# Substitutions in a minibinder against shikimate kinase

The target is shikimate kinase from an Actinomycetes bacterium.

Target sequence: MSASSSLVLVGLMGAGKSSVAAELANKASLRHLDTDRMIEASTGASVADLFAAEGEEAFRSLEFVALKEALASKERVVISTGGGIVTHDDARLLLEEHAPVVFLDVSVPVALERIGENAHERPLLGEDPFFSLTVLDRHRRLFYERVADLTMNVDEKSVEEIADQILERVGSSS

Starting binder sequence: MEELEERAERLSRRVLRLFSRDDSSDERLKELAKAAIDVFLEMSDTFDEDSFEKAVFSFFSDYKKNPGRFLIN

Folding the sequences together gives this model.
Amino acid sequence: MSASSSLVLVGLMGAGKSSVAAELANKASLRHLDTDRMIEASTGASVADLFAAEGEEAFRSLEFVALKEALASKERVVISTGGGIVTHDDARLLLEEHAPVVFLDVSVPVALERIGENAHERPLLGEDPFFSLTVLDRHRRLFYERVADLTMNVDEKSVEEIADQILERVGSSS
Amino acid sequence: MEELEERAERLSRRVLRLFSRDDSSDERLKELAKAAIDVFLEMSDTFDEDSFEKAVFSFFSDYKKNPGRFLIN
């Protein structure tokens, strides 16, 4: 890792971004910042309510502001992001300029397992969650790949294993 | 697979008709529709095609009703 470089995690919902970020932060003795929680703290509203009230463009702008604020931290931090942040042009440019950005690459079946703990809540992704998440993965994958300095396959790995492998790869330059 | 491409084009036209002219000029919607069609083309060998075409149409019908459900995550 370079001297002022905070870690940024990107990836599809179900990839484990927040859990892996928390584990990384613990192992590296860094703070963990989550862009959705930053938005909620600054606005006083849930991200679901903000999206419903303000729409996608406004929500993506809030994500961009949260990312900028997290990257401006005086301390090194571990930043977990929402799955859709890479669809915002300015946020994507900011991520492309930053290192290290880690893409947590999850397969759709594994992602569904991880988010499907509440099976009766699967209507969150519509009538066909597998198809819906496959479409989102397809739509976003090139963006994740474009911003990433490191792609980490997370299938069949524990949060601890993923964090260890990330530190090994991004810390190896030190 | 020219036959699948013809089916993909028909499906694309049906998807776009769900949205108004203003919506259909939305670049983000066009990219999402392209992704859904690409998924259809890649996965048609593993699903019943009629059921898969219904899944694509249902996805965009649901998306039109509540885009936030899909886009926040």

Every structure and binding outcome here is a prediction drawn from a modeled interface, not a measurement.

Variant 1. A35Q and F59V are made together in the starting design, which serves as the reference. Binder A35, in helix 2, rests against target R138 and H139, while binder F59, in helix 3, lies on target F131, S132 and V135. What this variant does to predicted binding is reduce it sharply. It has no reliably modeled pose, so its contacts are unknown. Glutamine may crowd a space suited to alanine, and valine may leave a hydrophobic surface uncovered, but the effects cannot be separated.

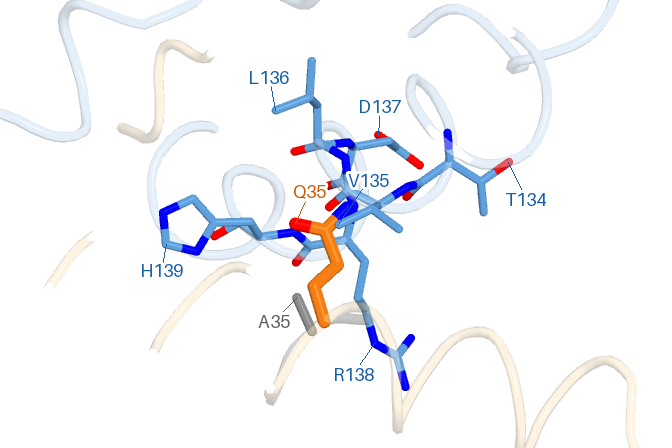
A35Q, with the variant laid onto the earlier design's pose near target V135, R138 and H139, showing the old side chain in gray, the new one in orange and target residues in blue. These views use one predicted model apiece and draw its polar contacts as dashes; a bond that most other predictions lack is treated as absent in the text.

Variant 2. S58R replaces a helix 3 serine that only grazes target E127. Incorporating it is predicted to leave affinity about the same. The arginine lies against E127 but forms no salt bridge, and an opposite charge at this peripheral position seems to add little. The substitution is not kept.

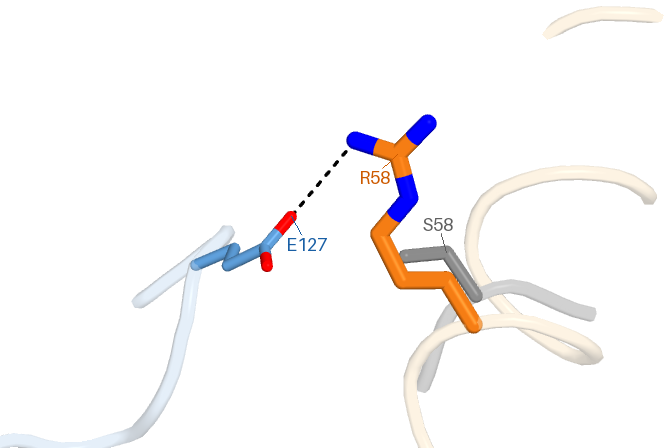
S58R beside target E127.

Variant 3. E31A and I72Y are paired. Binder E31, in helix 2, brushes target H139 and F143, and binder I72, in helix 4, sits against target V47, A48 and F51. One would expect this variant to bind more weakly than the reference. A31 still just reaches H139. Y72 keeps V47 and F51 and adds target F59 and L124, but gives up A48, while binder F70 loses target S132. The larger ring may displace helix 4, although removal of the glutamate could also contribute. Neither substitution is kept.

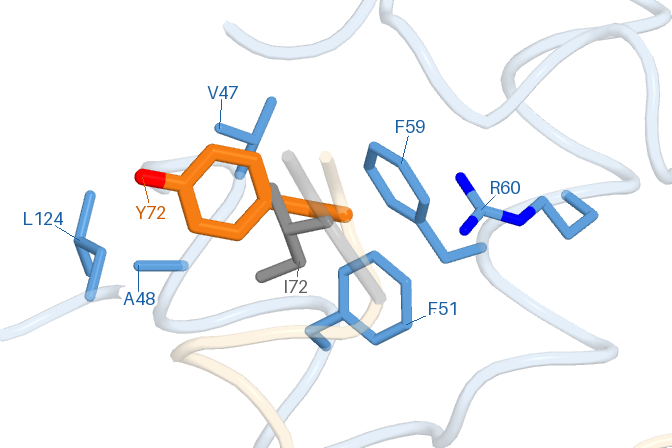
I72Y among target V47, A48, F51, F59, R60 and L124.

Variant 4. F59W enlarges the binder ring that covers target F131, S132 and V135. L71G removes a helix 4 side chain that touches target F51 and E56, at a position whose backbone hydrogen-bonds to target R60. With these substitutions, predicted binding gets worse, and the reference stands. The modeled pose is too uncertain to read. Glycine would give up the leucine's packing and loosen the backbone, and tryptophan may be too bulky, so either could be responsible.

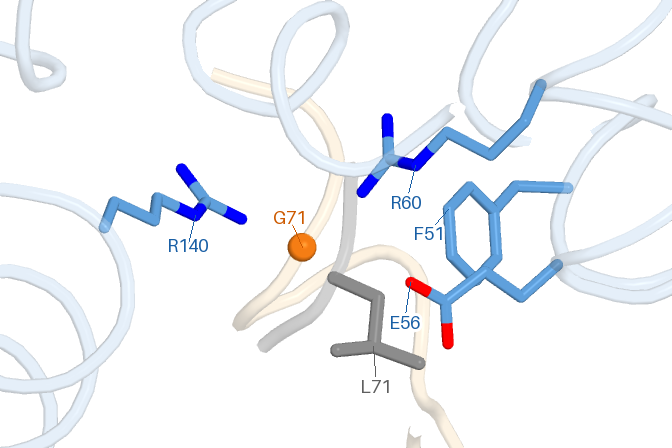
L71G with target F51, E56, R60 and R140.

Variant 5. F59W now comes with F70R. Binder F59 faces the target surface around F131, and binder F70, in helix 4, contacts target L125 and S132. The pair likely makes a looser binder than the reference and is not kept. Again no dependable pose emerges. F59W is common to this variant and the previous one, which casts suspicion on it without isolating it. Putting a charged arginine against the nonpolar L125 could be costly in its own right.

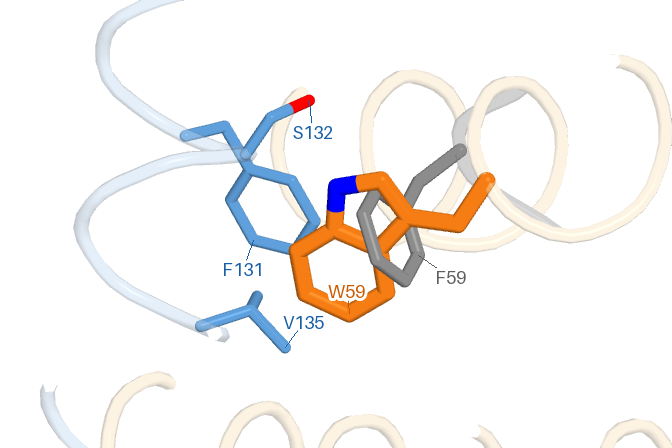
F59W, with the variant laid onto the earlier design's pose beside target F131, S132 and V135.

Variant 6. M43L changes a helix 2 methionine that leans on target F130. Its predicted binding is judged far better than that of the reference. L43 itself holds no consistent contact with the target, and the gains appear elsewhere. Binder R28 forms a salt bridge with target E56, though it also approaches the like-charged target R60, and binder E31 hydrogen-bonds to target H139. Binder V39 loses target V135. Leucine is shorter and less flexible than methionine and may let helix 2 settle differently, but the local contacts do not explain the gain. The M43L design becomes the reference.

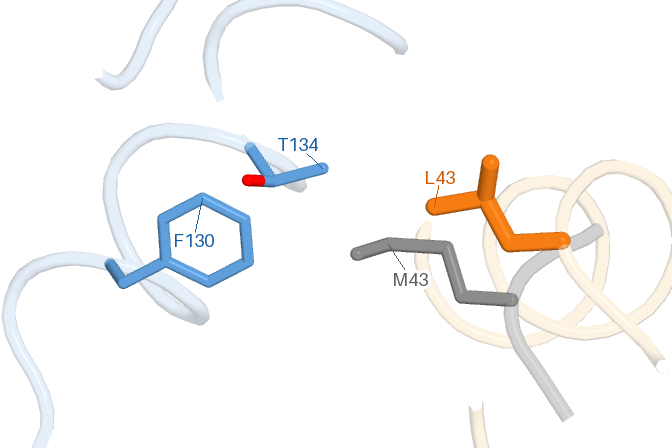
M43L near target F130 and T134.

Variant 7. E31Y and I72L are introduced together. In the new reference, binder E31 hydrogen-bonds to target H139, and binder I72 nestles among target V47, A48, F51 and F59. The predicted effect is a large reduction in binding, so both are dropped. No trustworthy pose is available. Tyrosine probably cannot reproduce the glutamate's hydrogen-bond geometry, and leucine, though as hydrophobic as isoleucine, branches at a different carbon. Variant 3 alters the same positions, so their separate importance remains unresolved.

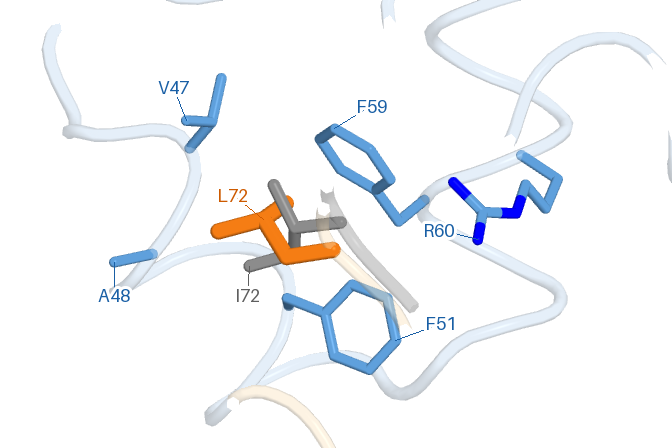
I72L among target V47, A48, F51, F59 and R60.

Variant 8. L32H replaces a helix 2 leucine that lies against target H139. F70W enlarges a binder residue that now contacts target L125, S132 and L136, with a backbone hydrogen bond to target R140. Incorporating both is predicted to reduce affinity greatly, and the reference is unchanged. The model cannot place this binder with confidence. Histidine brings polarity to a packing position, and tryptophan may overfill the space between the target leucines.

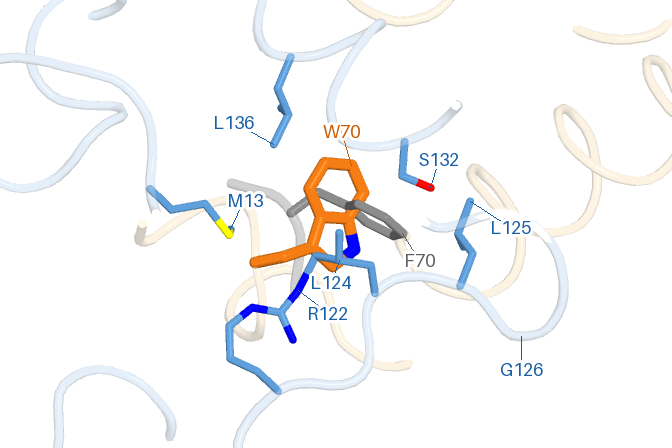
F70W with target M13, L124, L125, S132 and L136.

Variant 9. F70I is made alone, replacing the binder ring that meets target L125, S132 and L136. One would expect this variant to bind about as tightly as the reference. I70 retains both leucines but loses S132, and the backbone hydrogen bond to target R140 now comes from binder L71 instead of position 70. This suggests that the site needs a hydrophobic side chain of moderate size, which need not be aromatic. The reference keeps F70.

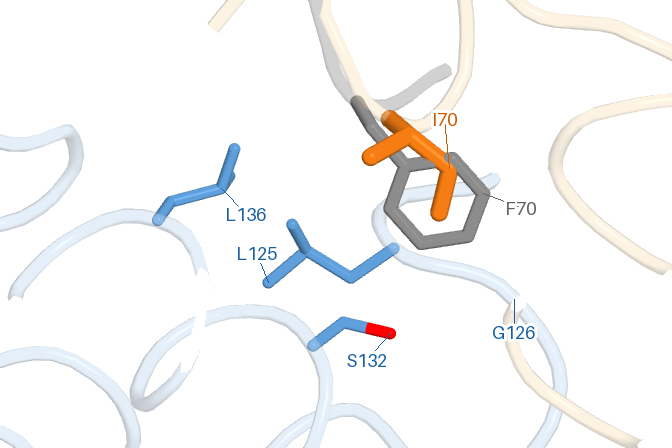
F70I with target L125, G126, S132 and L136.

Variant 10. E42Q neutralizes a helix 2 glutamate that forms a salt bridge with target R138. R69G removes a helix 4 side chain that runs along target L124 and L125. Here predicted binding gets much worse. Q42 offers R138 a hydrogen bond in place of the ion pair, and G69 hardly reaches L124. Binder V39 picks up target F131 and V135, evidently without compensating. Lost charge pairing, lost packing and the flexibility of glycine are all plausible causes, and neither substitution is carried forward.

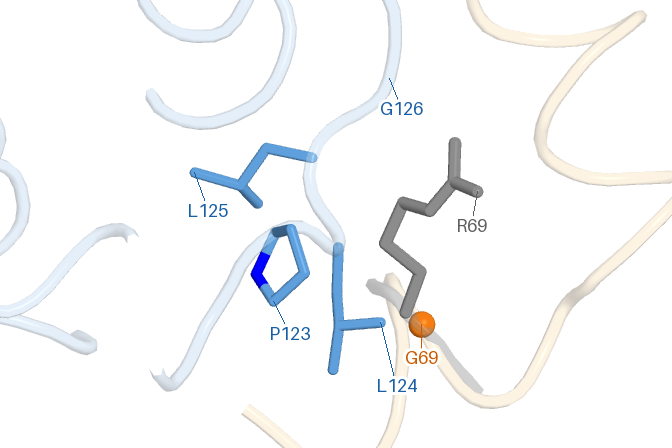
R69G along target P123, L124, L125 and G126.

Variant 11. D62R reverses the charge of a binder residue in helix 3 that hydrogen-bonds to the backbone of target E127. It likely makes a far looser binder and is discarded. The pose is uncertain, but the original contact suggests a reason. Aspartate can accept a hydrogen bond from a backbone NH, whereas the arginine side chain is a donor and is much longer.

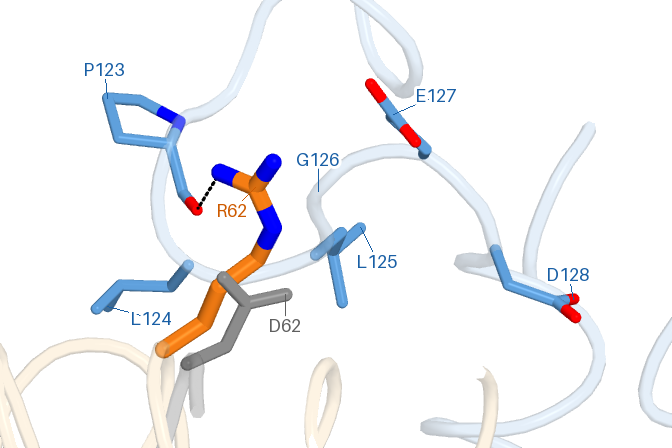
D62R beside the target loop from P123 to D128.

Variant 12. R28I is combined with F70I. Binder R28, in helix 2, pairs with target E56, touches target H139 and sits close to target R60, while binder F70 contacts target L125, S132 and L136. Against the reference, predicted binding is judged far worse, and neither substitution is kept. I28 touches E56 but cannot form a salt bridge, and I70 behaves as in variant 9, with binder L71 again bonding to target R140. Binder D38 also loses a salt bridge with target R138, and binder I72 loses target A48. Because F70I alone is roughly neutral, R28I is the likely cause. The pairing with E56 appears to be worth more than relief from the repulsion by R60.

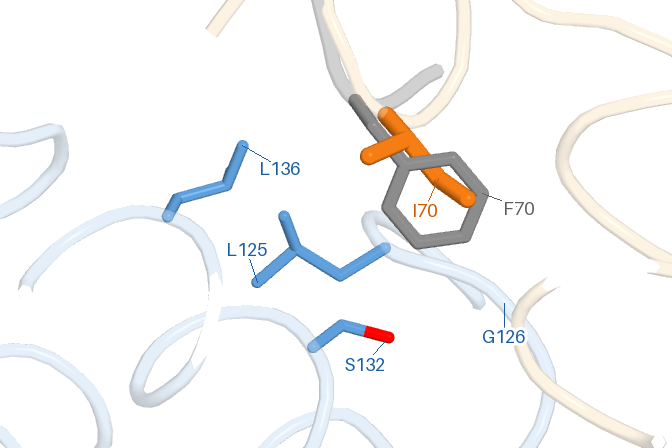
F70I, as modeled in variant 12, with target L125, G126, S132 and L136.

Variant 13. D62K puts lysine in place of the binder aspartate that bonds to the backbone of target E127. What it does to predicted binding is reduce it steeply, leaving the reference in place. As with arginine, there is no reliable pose. Target E127 and D128 might seem to invite a positive charge, but both results at position 62 suggest that a short hydrogen-bond acceptor matters more.

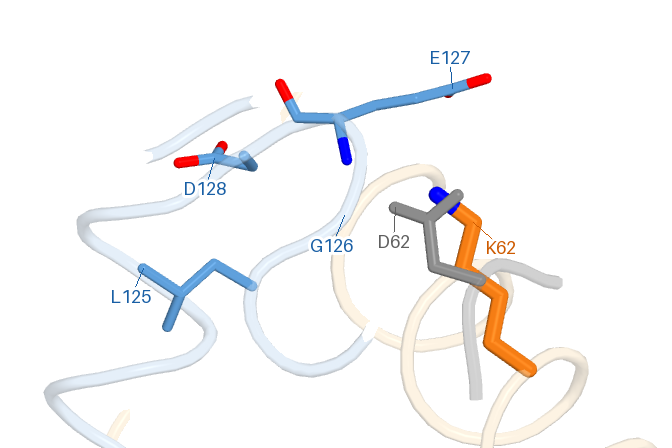
D62K beside target L125, G126, E127 and D128.

Variant 14. F52T and A55S change helix 3 residues of the binder that both rest on target F131. Incorporating them is predicted to boost affinity greatly. T52 makes only slight contact with F131, while S55 stays against it and adds a hydrogen bond to target D128. In helix 2, V39 regains target F131 and V135 and L43 meets target F130, although D38 loses its contact and salt bridge with target R138. Removing the bulky ring may let helix 2 close onto the target while serine secures the neighboring loop, but neither substitution is tested alone. Both are carried forward into the new reference.

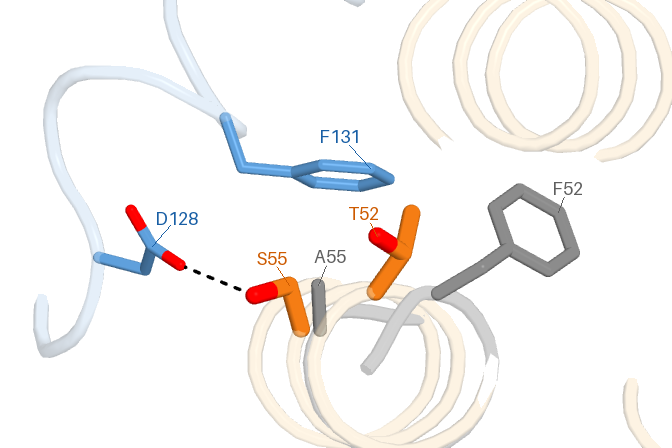
A55S and F52T with target D128 and F131.

Variant 15. R69F and L71R both fall in helix 4. Binder R69 lies along target L124 and G126, and binder L71 touches target F51 and E56 while its backbone bonds to target R60. One would expect this variant to bind much more weakly than the reference. F69 contacts L124 and L125. R71 meets target F51 and F59 but makes no salt bridge with E56, and the backbone bond to R60 is gone. A charge among aromatic rings and the lost hydrogen bond may explain the result, though R69F could share the responsibility. Neither is kept.

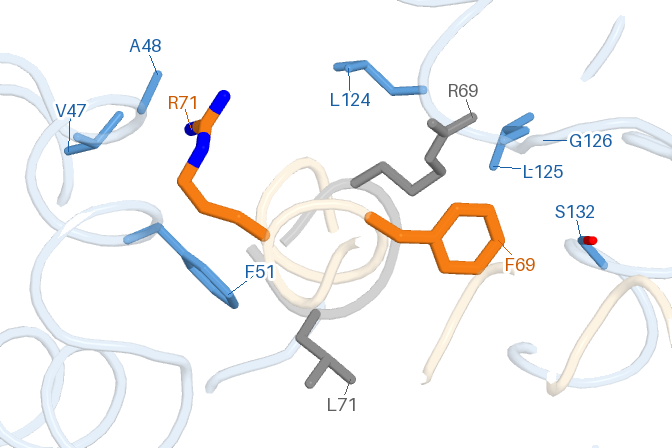
L71R and R69F with target V47, A48, F51, L124, L125, G126 and S132.

The best design overall is variant 14, which carries M43L, F52T and A55S. It has a confidently modeled interface and is predicted to bind far better than the starting design.

Final binder sequence: MEELEERAERLSRRVLRLFSRDDSSDERLKELAKAAIDVFLELSDTFDEDSTEKSVFSFFSDYKKNPGRFLIN

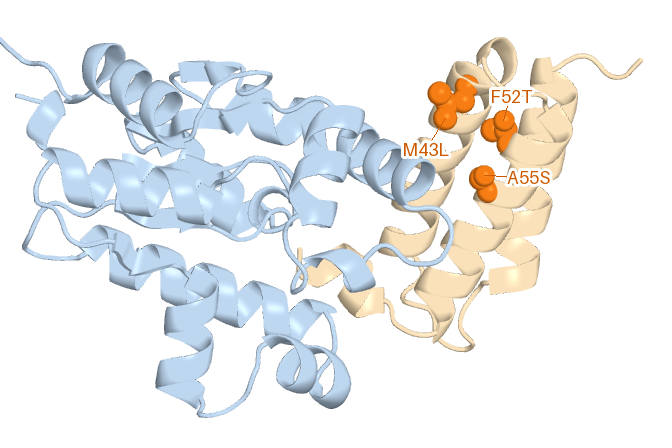
The whole final complex, with the target in pale blue, the binder in pale orange and the side chains that differ from the start as orange spheres.

The predictions favor a binder that covers the target helix from F130 to H139 with closely fitting nonpolar side chains. Binder L32, A35, A36, V39, L43, V56 and F59 do this in the final design. Leucine is preferred to methionine at 43, and the small polar pair T52 and S55 is preferred beside target F131 and D128. Binder helix 4 supplies another hydrophobic patch, with phenylalanine or isoleucine at 70 against target L125 and L136, and L71 and I72 against target F51. Backbone hydrogen bonds from this end of the binder reach target R60 and R140.

Among the polar contacts, the best supported are binder D62 accepting a hydrogen bond from the target E127 backbone and binder R28 pairing with target E56. Binder E31 against target H139, E42 against target R138 and R69 along target L124 also appear worth preserving, though they are changed only alongside other positions. The predictions argue most clearly against a positive side chain at 62 and against losing the arginine at 28, while arginine at 58 offers no advantage. On the weaker evidence of paired substitutions, they also disfavor tryptophan at 59 or 70, glycine at 69 or 71, arginine at 70 or 71, and polar replacements at 32 and 35.